Engineer: The target is a DUF1292 domain-containing protein from Bacillales: MNETYRETSGLTEAFGPDLILEDERGHEEHYRVVTEMEIDQQHYAVLRLHGDPDEEAFLFRVVPDGDGFIVEDVEDDDEWERAAEVYRQIVCRH

The starting nanobody is: QVQLVESGGGLVQAGGSLRLSCAVSGRTVSSLSMGWFRQAPGKEREFVAGISAGRRLKYVADSAKGRFTISRDNAKNSVYLQMDSLKPEDTALYYCAARGGPENWLGVSPESYDYWGQGTQVTVSS

Co-folded model of the target and the binder:
């Protein structure tokens, strides 16, 4: 293991595991937070489309801001791959 | 100056539906993170549902999941709360709240919101 990480639950404890993304046309995609993790003091959440276990996971950076959170895309490929590898290790242990 | 005006409250029987509206002036609604809160007599103000600025990330309190839906209409500069399968426990003064930024912000604490409406009463009878 080359990365220090821990599983977390801040987003899920605050809002529950369900998030909905609505597009400009009003179509709703229902996601579930399946994993939260902290890597080098950065918080991440992994979401999957609800009801489709074969869908690719979505990885977001979660940044505390006051009593709430900012949900950001992870656009840097190296950051994304580091977080994705930690997620795969977590899934492997379960 | 950002102003929020709620409407659509009223008296409804248990099992019924209401749609609350929040008209926003002073800023484009898509630039605001919006939330609905409620307060029953003698209780603290509690989060009901939210929708983020920018990206339309929506989230609903456990007590309202499956029953309440938040939506945003940019053309009318408004936010709505569709309330279905209403219960007497939903009786409260409902407030629309807004925070000016940043985009994609989610929050459930009343203290994190900058702008508030005067509230609209929802009363659900048995």
């Amino acid at each position: 293991m080359n990365e220090t990480y821990r599983e977390t639950s801040g987003l899920t404890e605050a809002f529950g595991p369900d998030l909905i993304l609505e597009d400009e046309r009003g179509h709703e995609e229902h996601y579930r937070v399946v994993t939260e993790m902290e890597i080098d003091q950065q918080h991440y959440a992994v979401l999957r489309l609800h009801g489709d276990p074969d869908e690719e996971a979505f990885l977001f950076r979660v940044v505390p801001d006051g009593d709430g959170f900012i949900v950001e895309d992870v656009e840097d490929d190296d950051e994304w791959e580091r977080a994705a590898e930690v997620y795969r290790q977590i899934v492997c242990r379960h | 100056q950002v102003q929020l005006v709620e409407s659509g409250g009223g008296l409804v029987q248990a099992g019924g539906s209401l749609r609350l509206s929040c008209a926003v002036s002073g800023r484009t609604v898509s630039s605001l993170s919006m939330g609905w809160f409620r307060q029953a007599p003698g209780k603290e103000r509690e989060f009901v549902a939210g929708i983020s600025a920018g990206r339309r990330l929506k989230y609903v309190a456990d007590s309202a999941k499956g029953r309440f839906t938040i939506s945003r209409d940019n053309a009318k500069n408004s936010v709505y709360l569709q309330m279905d399968s209403l219960k007497p426990e939903d009786t409260a003064l409902y407030y629309c709240a807004a925070r000016g930024g940043p985009e994609n912000w989610l929050g459930v604490s009343p203290e994190s919101y900058d702008y508030w409406g005067q509230g609209t009463q929802v009363t659900v009878s048995s």

Where do they meet?

Analyst: The binder's CDR2 pairs backbone to backbone with the target strand at Ile20 and Glu22, and CDR3 does so at target Phe69 and Val71. The site combines hydrophobic residues, including Phe15 and Leu21, with acidic ones such as Glu28, Asp65 and Asp73. All structures and binding effects here are inferred by computation, not observed. Numbering is sequential along each chain, with no antibody scheme.

Engineer: Call the best design so far the reference. Would L57I, in CDR2, outcompete the starting design?

Analyst: Yes, plausibly it would. Leu57 rests against target Val71, whereas isoleucine meets Leu19 and Leu21. Branching nearer the backbone may suit that hydrophobic strand. L57I is carried forward.

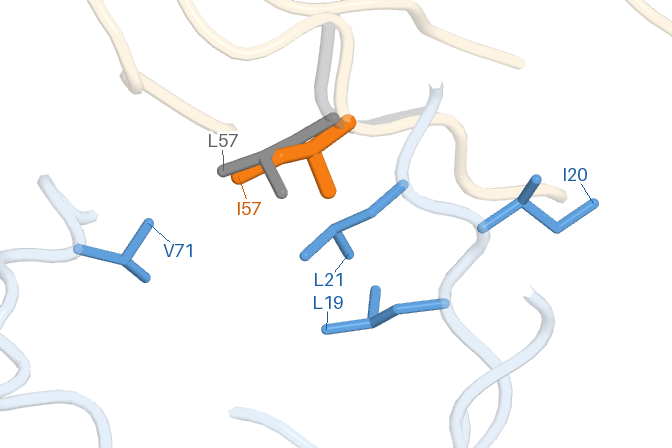
L57I is shown with the old side chain gray, the new one orange, and target Leu19, Leu21 and Val71 blue. In every panel, a dashed line is a polar contact in that particular model; the text follows the consensus of the predictions, so the two can differ.

Engineer: How would you categorise R56H, Y59L, R99Y and W105T together?

Analyst: Strongly affinity-reducing, by prediction. They remove salt bridges to target Glu22 and Asp65, plus aromatic packing against Phe15, Asp65 and Gly68. No reliable pose emerges, and no single mutation can be blamed.

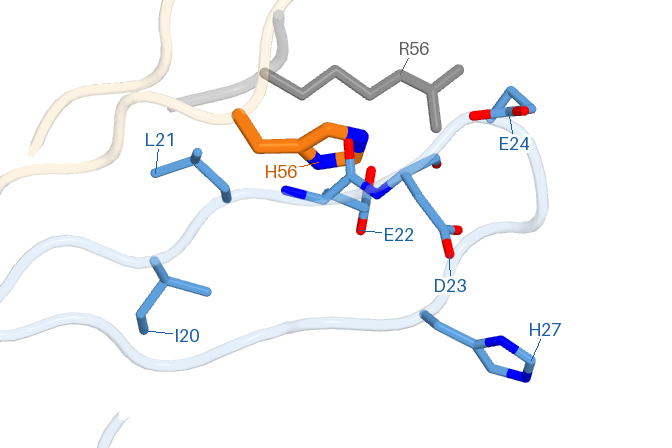
R56H is overlaid on the reference pose near target Glu22, Asp23 and Glu24.

Engineer: Would R56W alone be expected to raise or lower binding?

Analyst: Lower it sharply, most likely. Tryptophan keeps the backbone hydrogen bond and packing with target Glu22 and reaches Asp23, but forfeits the salt bridge. The added contact apparently cannot replace that charge pairing.

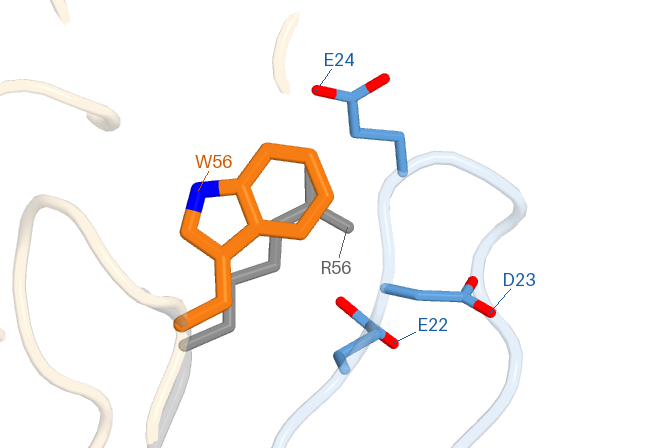
R56W is shown beside target Glu22, Asp23 and Glu24.

Engineer: Would R56W with W105Y, L106M and S112G in CDR3 outcompete the reference?

Analyst: Yes, it is predicted to. Trp56 now also reaches target Glu24. Tyr105 still lies against target Asp65 and Gly68, though a hydrogen bond goes. Flexible Met106 keeps target Phe15 and adds Leu11 and Val71, while Gly112 gives up only a glancing contact. Since R56W alone fares badly, its companions presumably compensate, but none is isolated. All four are kept.

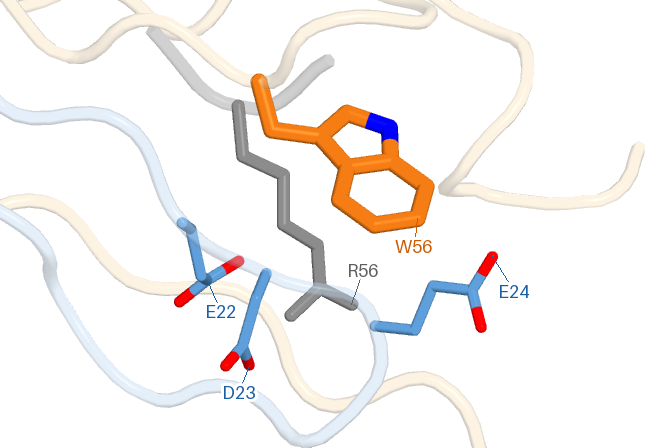
R56W in the combined variant is shown with target Glu22, Asp23 and Glu24.

Engineer: Which category fits S52T?

Analyst: Affinity-neutral, as computed. Neither serine nor threonine makes lasting contact with the target, which probably explains it. Ser52 stays.

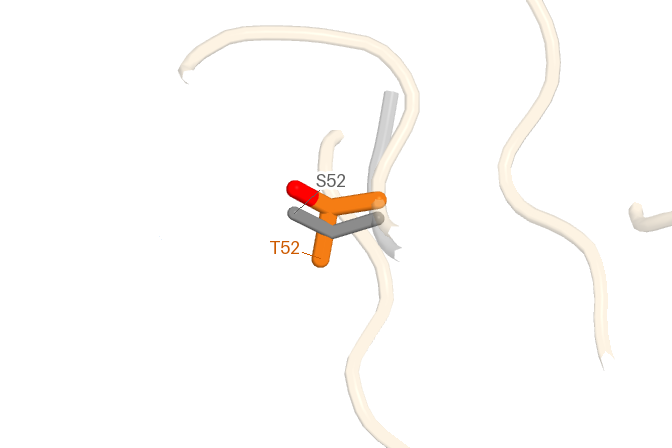
S52T is shown with no target residue close enough to draw.

Engineer: Would R55Y, I57M and N104V be expected to raise or lower binding?

Analyst: Raise it, most likely. Tyr55 trades a salt bridge with target Asp73 for a hydrogen bond and packs against Phe58 as well as Phe60, plausibly a good setting for a ring. Met57 keeps target Leu21 and exchanges Leu19 for Phe60. Val104 retains the backbone pairing and packing with target Val71, losing an additional hydrogen bond. The three enter the reference with shared credit, although Met106 loses target Leu11 and Val71.

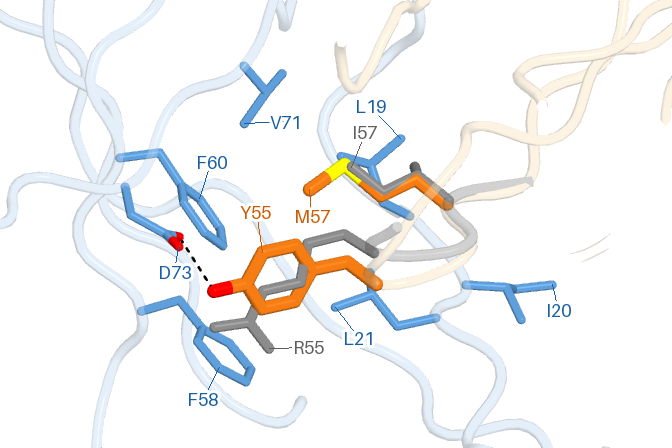
R55Y and I57M are shown among target Leu21, Phe58, Phe60 and Asp73.

Engineer: Would a variant with Y55R, Y59F, V104I and Y105K outcompete that reference?

Analyst: No, plausibly it would lose heavily. Charged chains replace the rings lying against target Phe58 and Phe60 and against Asp65 and Gly68. That may cost more than the milder swaps beside target Phe15 and Val71, but the pose is too uncertain to tell.

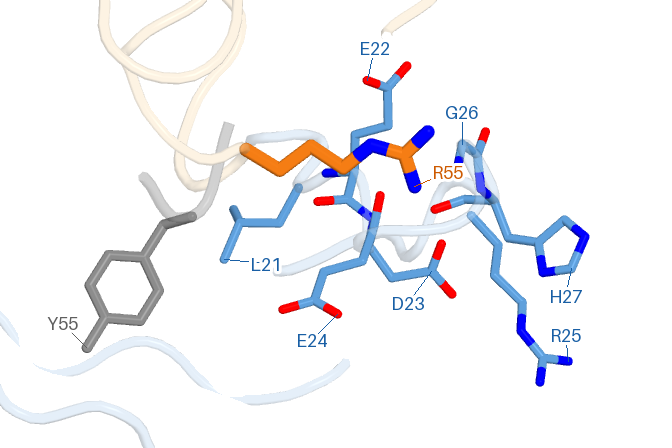
Y55R is superimposed on the reference pose near target Leu21, Glu22 and Asp23.

Engineer: Categorise W56N, M106S and S109R.

Analyst: Predicted to be strongly affinity-reducing, with no dependable pose. Small polar residues probably sacrifice packing along target Glu22 to Glu24 and on Phe15. Arginine also replaces the serine now hydrogen-bonded to target Asp67.

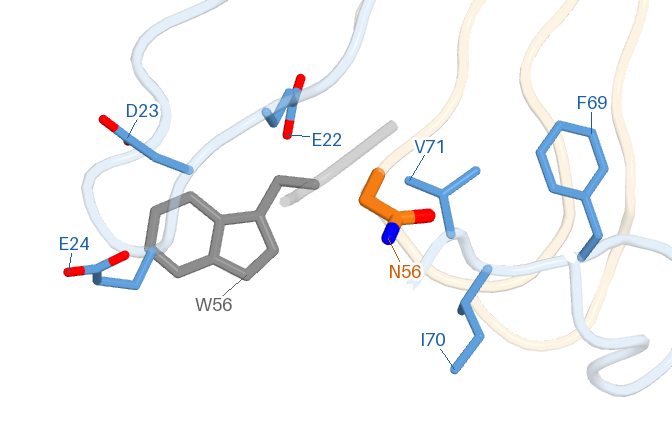
W56N is shown with target Glu22 to Glu24 and Phe69 to Val71.

Engineer: Which way are Y59R, E103K and V104M predicted to move binding?

Analyst: Far down, most likely. The original residues touch target Phe15, Ile70 and Val71, respectively. Positive charges may suit that hydrophobic surface poorly, though the new contacts cannot be placed.

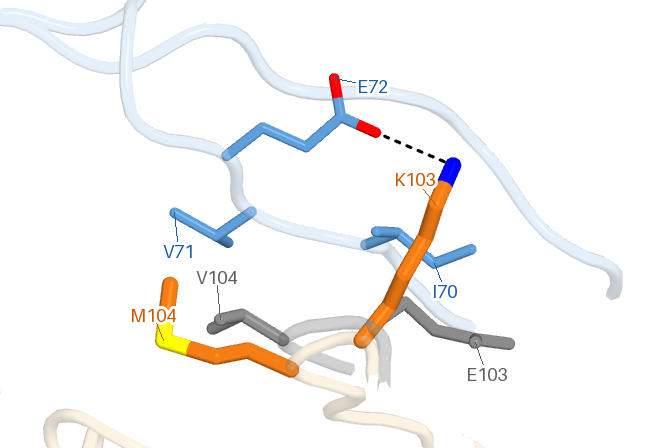
V104M and E103K are shown near target Ile70, Val71 and Glu72.

Engineer: Would Y55M, M57W, Y59V and R99H together beat the reference?

Analyst: No, they are predicted to fall far behind. Trp57 spreads across target Leu11, Leu19, Leu21 and Val71, and Val59 still meets target Phe15. However, Met55 loses target Phe58 and the Asp73 hydrogen bond, and His99 loses the salt bridge to target Asp65. Those losses may outweigh the extra hydrophobic contact.

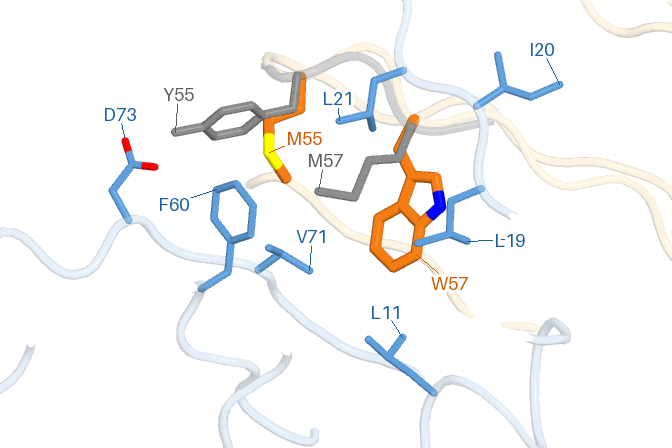
M57W and Y55M are shown among target Leu11, Leu19, Leu21, Phe60 and Val71.

Engineer: How do Y55L, Y59I, Y105Q and M106Y classify?

Analyst: As strongly affinity-reducing in the prediction. Three interface tyrosines disappear, while a bulky ring replaces methionine beside target Phe15. Poorer shape matching is a reasonable guess, without a trustworthy pose to support it.

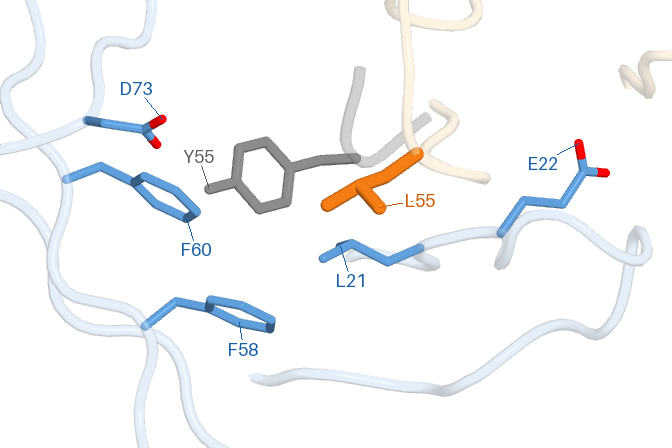
Y55L is overlaid on the reference pose beside target Phe58, Phe60 and Asp73.

Engineer: Are R99S, Y105N and M106V expected to strengthen or weaken binding?

Analyst: Weaken it greatly, most likely. All three CDR3 side chains shrink, removing the charge paired with target Asp65 and probably thinning the packing on Gly68 and Phe15. The new arrangement is unresolved.

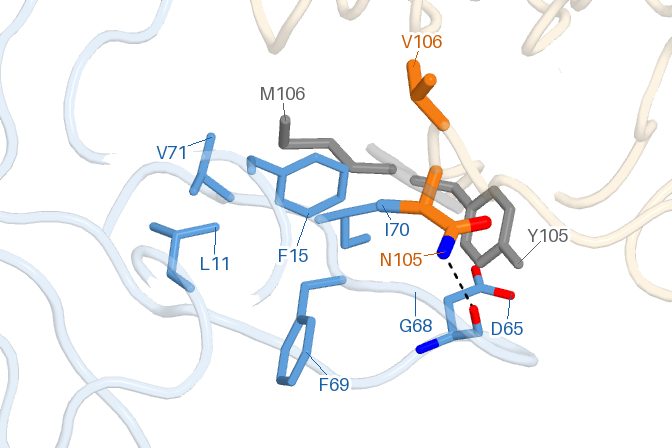
Y105N and M106V are shown with target Phe15, Asp65, Gly68 and Phe69.

Engineer: Would K58N outcompete the reference?

Analyst: No, plausibly it would lose. Asparagine preserves the backbone pairing with target Ile20 and hydrogen-bonds to Glu22, but lysine's salt bridges to target Glu22 and Glu28 vanish. This single mutation suggests that positive charge matters here.

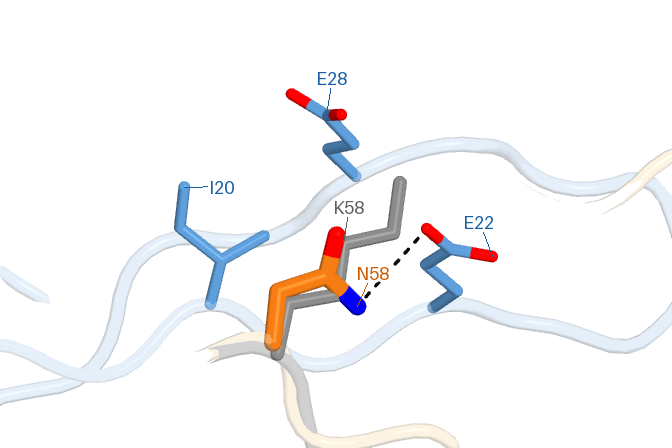
K58N is shown beside target Ile20, Glu22 and Glu28.

Engineer: Categorise the trial with M57L, V104N, Y105W and M106L.

Analyst: Strongly affinity-reducing, as modelled. These starting residues preserve CDR3's backbone pairing, but Leu57 touches target Val71 instead of Phe60, and binder Tyr55 loses target Phe58. Looser packing on that aromatic patch may contribute, though other contacts are gained, so the size of the drop is not fully explained.

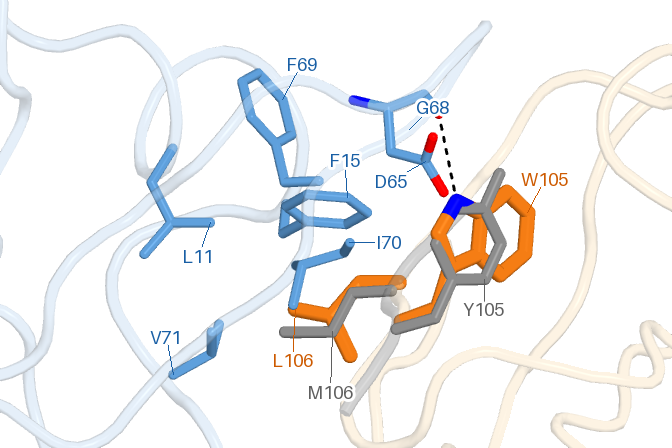
M106L and Y105W are shown with target Phe15, Asp65, Gly68 and Val71.

Engineer: Would W56R, M106L and S109H be predicted to raise or lower binding?

Analyst: Lower it substantially, most likely. Arg56 regains its salt bridge to target Glu22, and Leu106 adds target Val71. However, His109 only packs against target Asp67, where serine made a hydrogen bond, and binder Tyr55 and Tyr105 lose target Phe58 and Asp65, respectively. The restored charge apparently cannot offset the rest.

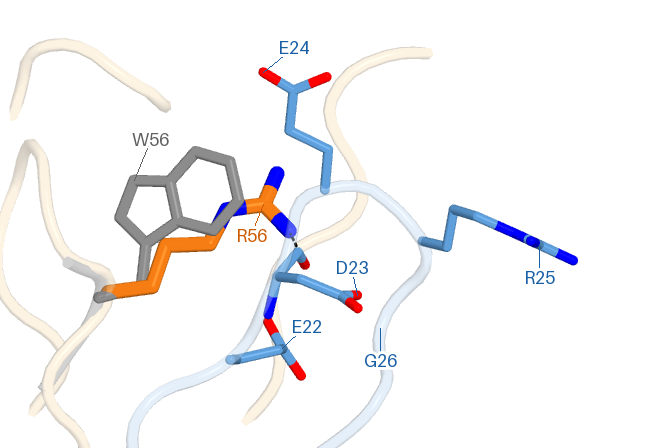
W56R is shown beside target Glu22, Asp23 and Glu24.

Engineer: Would W56M, R99Y and G107P win against the reference?

Analyst: No, they are expected to lose by a wide margin. The ring along target Glu22 to Glu24 and the bridge to Asp65 both go. Binder Gly107 only grazes target Phe15 and Gly68, but proline could distort the loop. With no settled pose, that is conjecture.

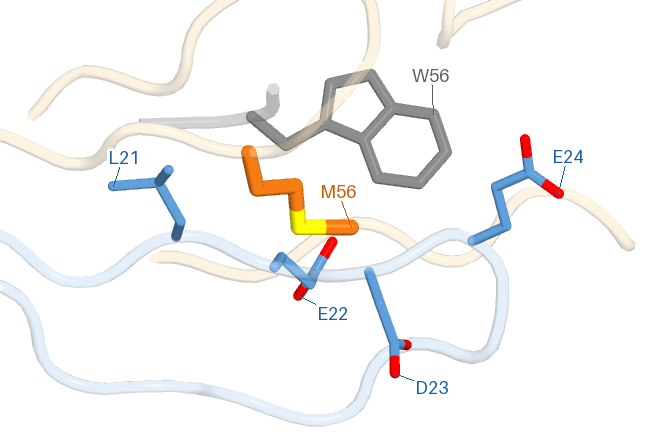
W56M is laid onto the reference pose near target Leu21 to Glu24.

Engineer: Which design comes out best overall?

Analyst: The one carrying R55Y, R56W, L57M, N104V, W105Y, L106M and S112G. It has a confidently modelled interface and is predicted to bind far better than the start: QVQLVESGGGLVQAGGSLRLSCAVSGRTVSSLSMGWFRQAPGKEREFVAGISAGYWMKYVADSAKGRFTISRDNAKNSVYLQMDSLKPEDTALYYCAARGGPEVYMGVSPEGYDYWGQGTQVTVSS

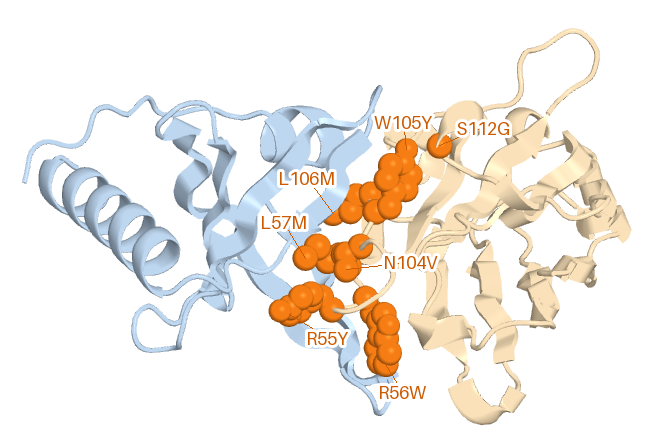
The final complex shows the target pale blue, the binder pale orange, and side chains changed from the start as orange spheres.

Engineer: What does this target want from a binder?

Analyst: The predictions favor backbone pairing through binder positions 56, 58, 104 and 106, supported by hydrophobic packing and well-placed charges. In CDR2, they favor a hydrogen-bonding aromatic at 55 and flexible methionine at 57 around target Phe60, with positive Lys58 facing target Glu22 and Glu28. Trp56 is supported only in combination.

In CDR3, they favor compact Val104 on target Val71, aromatic Tyr105 on target Asp65 and Gly68, and hydrophobic Met106 on target Phe15. They also favor keeping the binder's Tyr59 ring, Arg99 charge and Ser109 hydroxyl, though the evidence for all these comes from grouped mutations. They argue against putting small polar or charged residues in place of the packing side chains, or adding bulk at the expense of salt bridges and hydrogen bonds.